Researcher: The target is protein ninG: MKKALSKKLDKLWSDKVKEYGMCEYCHKTKNLNAHHFYSRSIRSVRWDIDNGFCLCVGCHVFSSSFSAHKTPAEFVEWAVEKRGIRWYKTVKERKNTVVKLTDDDYEEIALKLKQTTFDF

The starting design is a 69-residue minibinder: QFPASGNASPEEIRERIQIARNKLKSKMVRKRYEKMSEEERRLYLAQIKRMFKREFGLTAEQIDAVFAQ

How does it sit on the target?

Modeller: The model cannot place it with confidence. All structures and binding outcomes here are computed, not measured.

Researcher: What happens with binder substitutions M36F, in a loop, and F56Y, in helix 3?

Modeller: Together they are predicted to weaken binding. One adds a ring and the other a hydroxyl, but with no reliable pose before or after, contacts offer no explanation. The starting design stays.

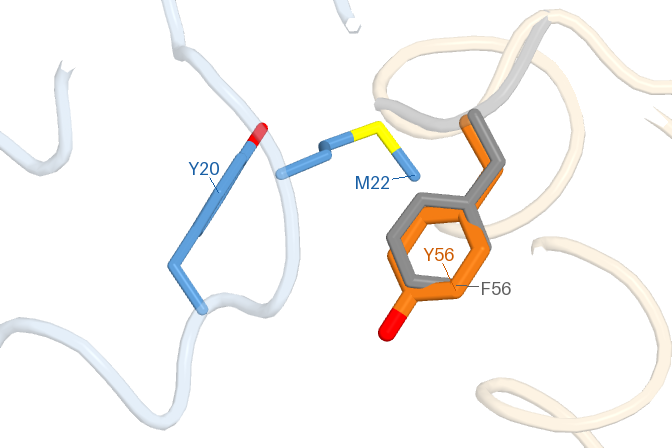
F56Y near target Y20 and M22, with the old side chain gray, the new one orange and target residues blue. Throughout, dashed lines are the polar contacts of just the one model drawn; the discussion ignores those that don't recur across predictions.

Researcher: And R50K, in helix 3?

Modeller: The predicted effect is negative, so we keep arginine. Lysine preserves the charge, but the placement remains too uncertain to say what is lost.

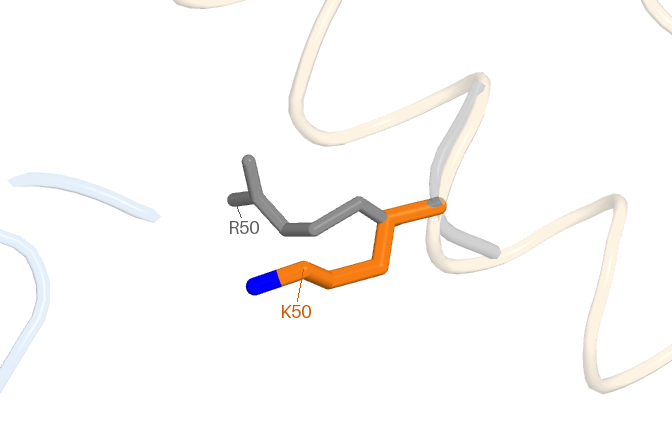
R50K, with no target residue close enough to show.

Researcher: What about M28V, in helix 2?

Modeller: This design is more likely to bind, by the model, and becomes the running best. A defined pose emerges, with V28 against target E19 and G21. Glycine leaves the backbone exposed, and a branched hydrocarbon may settle there better than long, flexible methionine.

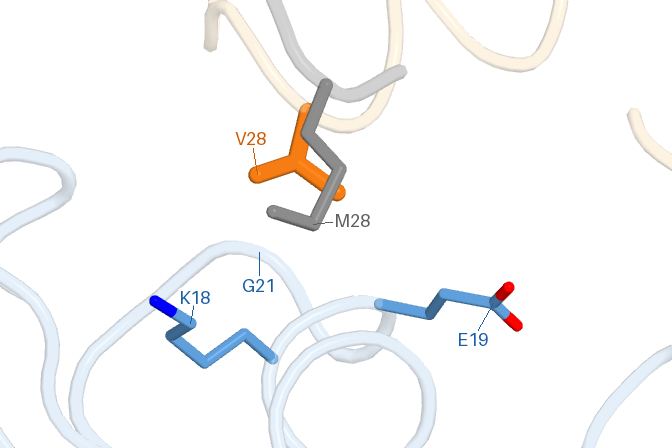
M28V beside target K18, E19 and G21.

Researcher: Building on that, Y44I with F56G, both in helix 3?

Modeller: Predicted binding weakens greatly, and both are dropped. Binder Y44 lies against target F118, and binder F56 against target M22. Removing both rings probably strips away hydrophobic packing, and the pose becomes uncertain, though their shares cannot be separated.

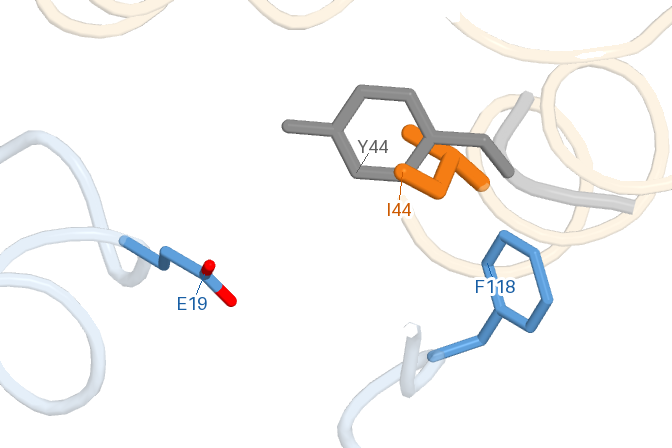
Y44I near target E19 and F118.

Researcher: How about Q1H, at the N-terminus, with E55W, in helix 3?

Modeller: The design is far less likely to bind, by the model, and is set aside. Q1 only grazes target K82, while E55 hydrogen-bonds to target Y20. Tryptophan cannot accept that bond, which may explain why no clear pose survives, but histidine could contribute.

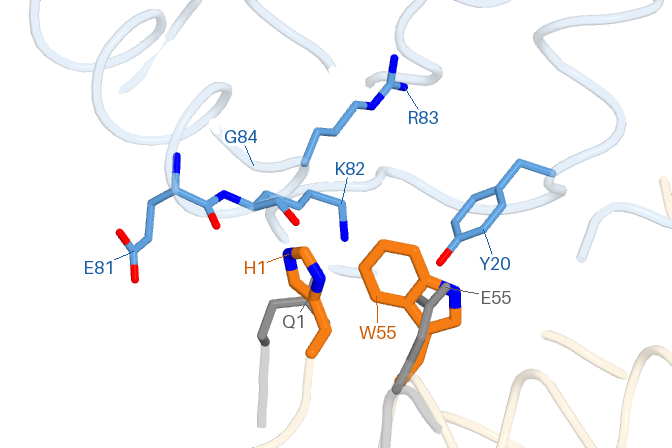
E55W and Q1H, with target Y20, K82 and R83.

Researcher: What does Y44F do alone?

Modeller: Its predicted effect is strongly negative, so tyrosine stays. The ring that meets target F118 is preserved, yet the model loses the pose. The hydroxyl seems to matter, although the contacts do not show why.

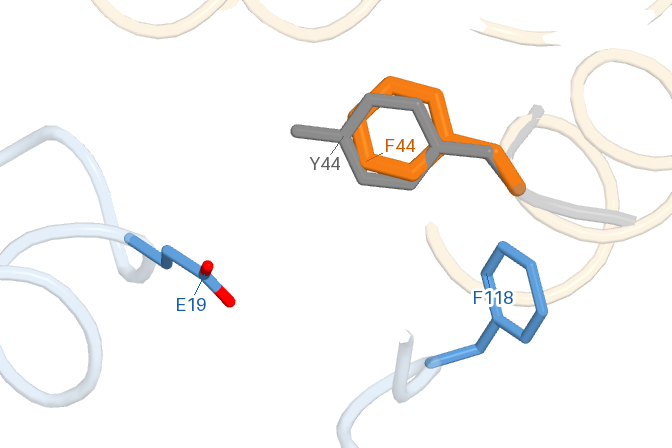
Y44F near target E19 and F118.

Researcher: And A20L, in helix 1, with L43E, in helix 3?

Modeller: They are predicted to strengthen binding, and both join the running best. Binder position 20 has no consistent target contact either way. L43 rests on target F118, whereas E43 also reaches target F120. Glutamate may lay its carbons along the rings with its charge in water, but either substitution could be responsible.

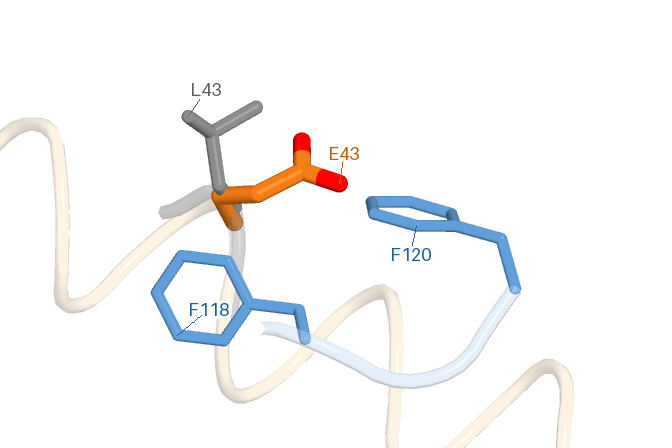
L43E beside target F118 and F120.

Researcher: What of Y44M together with E55W?

Modeller: The model makes this design much less likely to bind, and neither is kept. Tyrosine's ring against target F118 and glutamate's hydrogen bond to target Y20 both go, along with any dependable pose. Either loss might suffice.

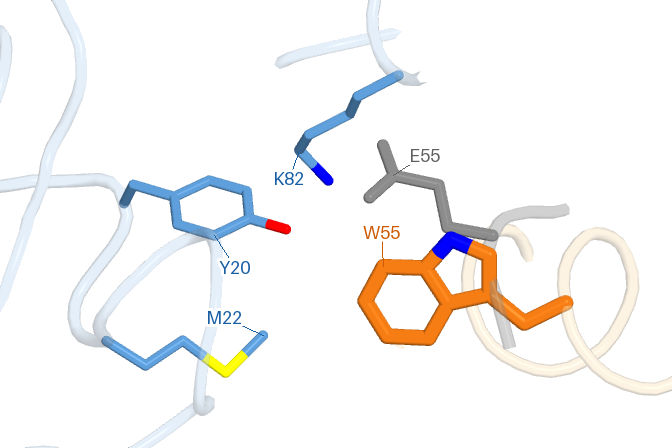
E55W near target Y20, M22 and K82.

Researcher: N22Q, in helix 1?

Modeller: Binding is predicted to weaken, so asparagine remains. Both amides just brush target T29, leaving the cost of the extra carbon unexplained.

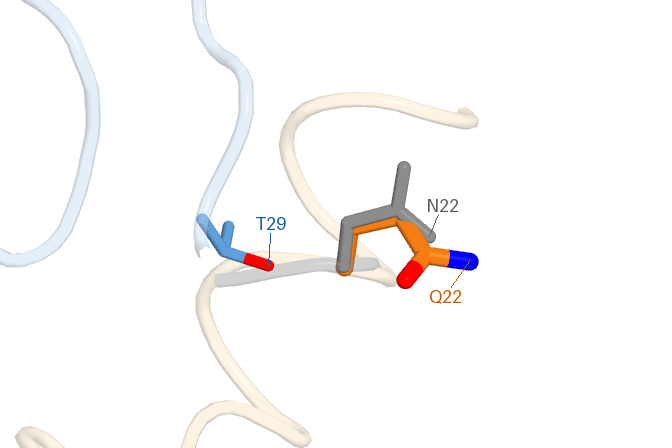
N22Q beside target T29.

Researcher: And Y44M by itself?

Modeller: The predicted effect is large and negative, and it is discarded. With methionine replacing the ring against target F118, the pose is again unresolved. Taken with Y44F, this suggests that hydrophobicity alone is insufficient here.

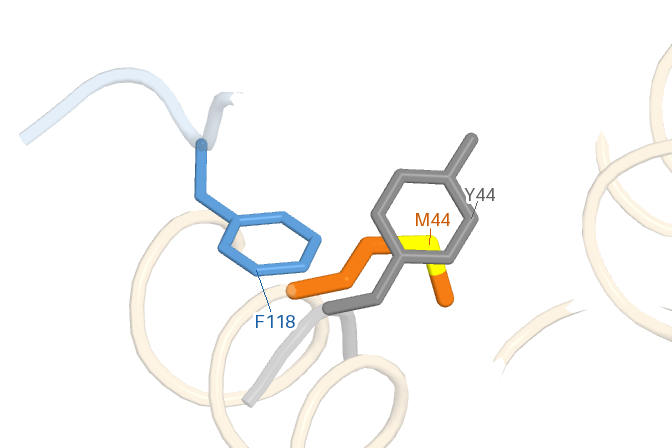
Y44M near target F118.

Researcher: What about I19E, in helix 1, with M36Q?

Modeller: This pair is predicted to weaken binding sharply and is not adopted. Binder I19 nestles against target M22 and H27, and binder M36 against target F118. Polar groups in these nonpolar contacts would be costly to shield from water, a plausible reason the placement becomes unclear.

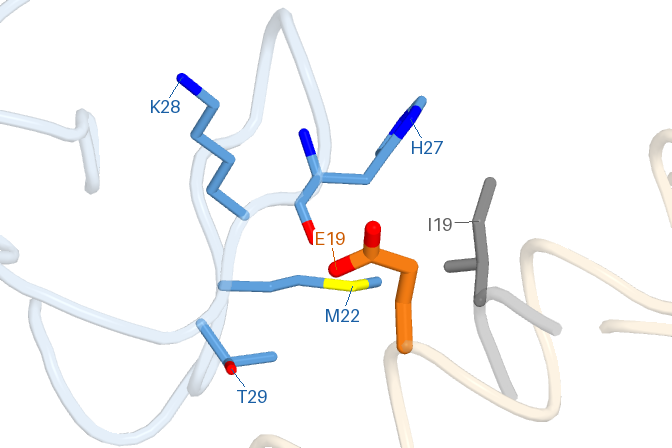
I19E near target M22, H27 and T29.

Researcher: V28Q with Q47N, in helix 3?

Modeller: By the model, the design is far less likely to bind, so the running best holds. Glutamine brings a longer, polar chain to target E19 and G21. Asparagine may fall short of target F118 and D119, which binder Q47 touches. No firm pose remains to distinguish these explanations.

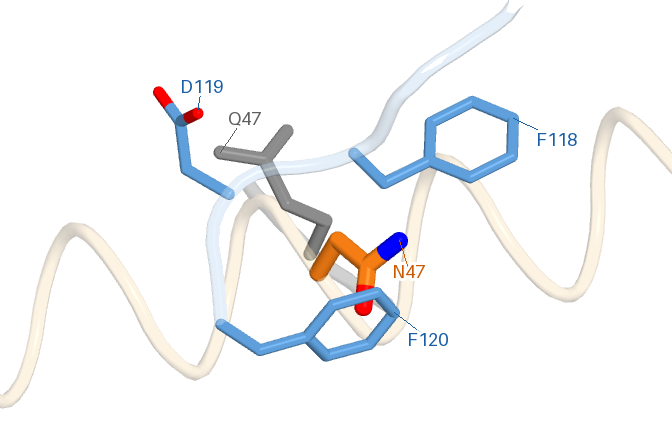
Q47N near target F118, D119 and F120.

Researcher: How does R54E, in helix 3, fare?

Modeller: Predicted binding falls steeply, and arginine is retained. R54 only skims target F120; glutamate makes no lasting contact, and the binder shifts. So faint a contact hardly explains this, but the reversed charge may be unwelcome near the target's acidic tail.

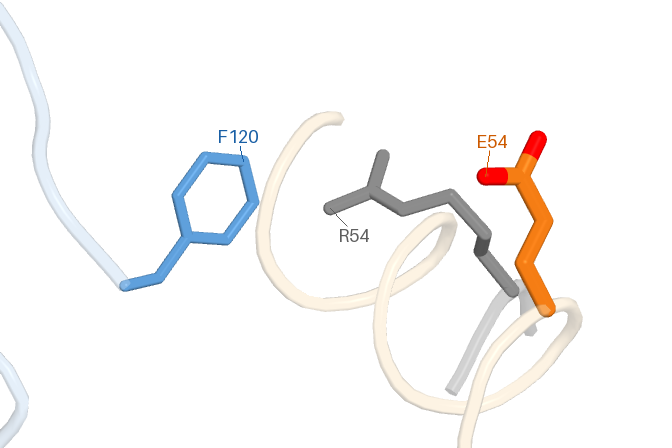
R54E with target F120.

Researcher: And V28H with R54Y?

Modeller: The predicted effect is heavily negative, and both are left behind. A polar ring replaces valine against target E19 and G21, while the positive charge near target F120 disappears. The model finds no convincing pose, and either could be the cause.

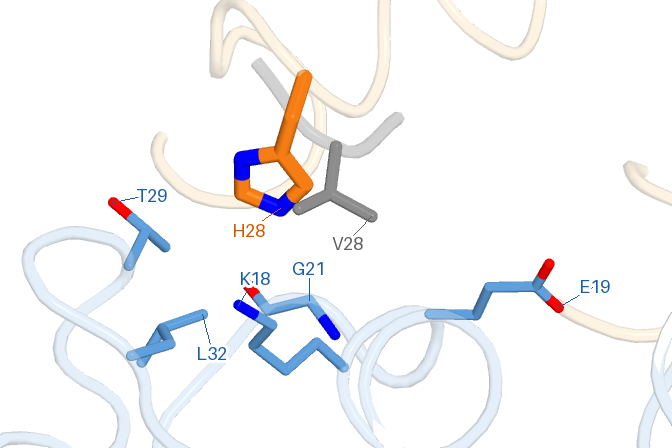
V28H near target E19, G21 and T29.

Researcher: What about K23Y, in helix 1, with M51L, in helix 3?

Modeller: They are predicted to strengthen binding greatly, giving a new running best. Binder K23 hydrogen-bonds to the backbone of target Y20 and touches target M22. Tyrosine keeps both contacts and also spreads over target Y20 and G21. Binder L51 retains methionine's contact with target Y20 and adds target F120. Elsewhere, binder R50 gains a hydrogen bond to the backbone of target F118, and binder E55 a salt bridge with target K82. Fuller packing may seat the whole interface better, though the credit belongs to the pair.

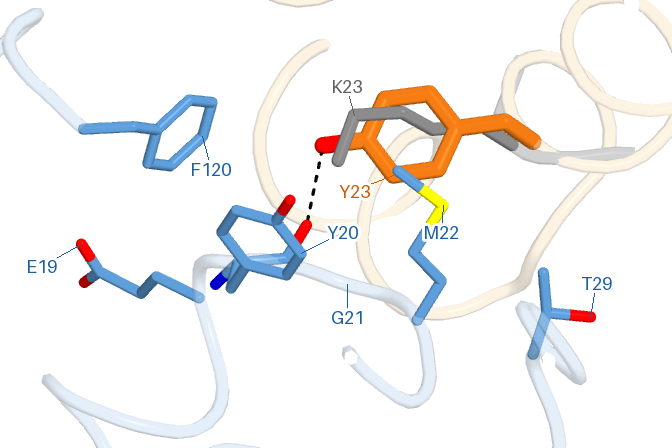
K23Y beside target Y20, G21 and M22.

Researcher: And Q1R with V28L?

Modeller: Predicted binding is essentially unchanged, so neither is carried forward. Q1 now lightly touches target E24, Y25 and H27, whereas R1 hydrogen-bonds to the backbone of target K82. Leucine keeps valine's contact with target E19 but loses target G21. The effects may cancel, or both may be small.

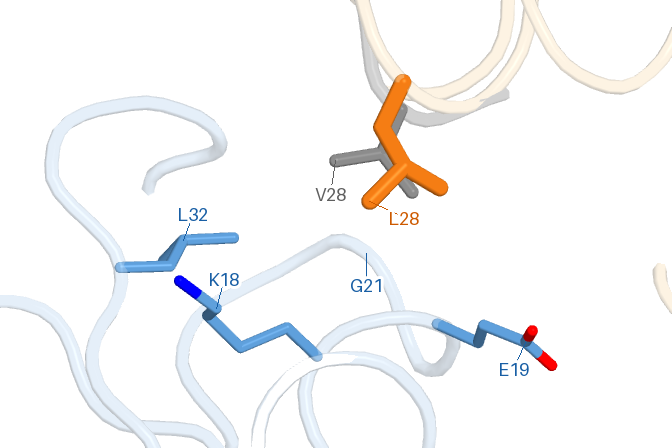
V28L beside target K18, E19 and G21.

Researcher: Which design comes out best overall?

Modeller: The one carrying A20L, K23Y, M28V, L43E and M51L. It has a confidently modelled interface and is far more likely to bind than the start, by the model: QFPASGNASPEEIRERIQILRNYLKSKVVRKRYEKMSEEERREYLAQIKRLFKREFGLTAEQIDAVFAQ

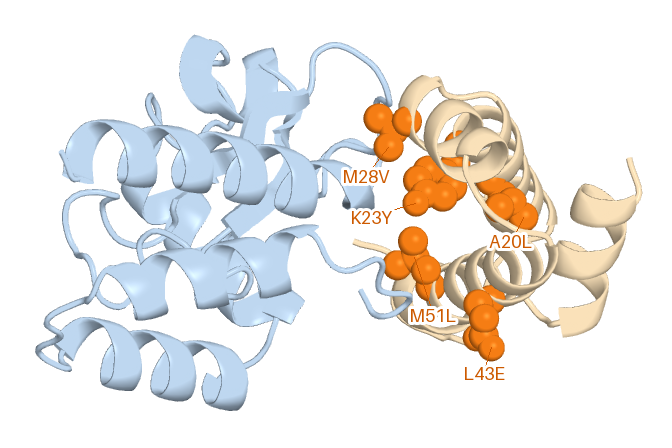
The final complex, with the target pale blue, the binder pale orange and substituted side chains as orange spheres.

Researcher: So what does this target want from a binder?

Modeller: The predictions favor covering two patches. At target E19 to M22 and nearby H27, they favor hydrophobic and aromatic packing from binder I19, Y23, V28, L51, F52 and F56, with valine or perhaps leucine at 28. Around that patch, binder R32 pairs with target E19, and binder E55 with target K82.

At the target's aromatic tail, binder M36, E40, E43, Y44 and Q47 surround F118, binder Q47 and L51 meet F120, and binder R50 hydrogen-bonds to the backbone. The clearest predicted preferences, from single substitutions, are binder Y44 and R54, followed by R50, N22 and V28.

The predictions argue against replacing Y44, even with phenylalanine, or making position 54 acidic. Less certainly, since these come in pairs, they disfavor polar residues at binder positions 19, 28 and 36, shortening Q47, tryptophan at 55 and glycine at 56.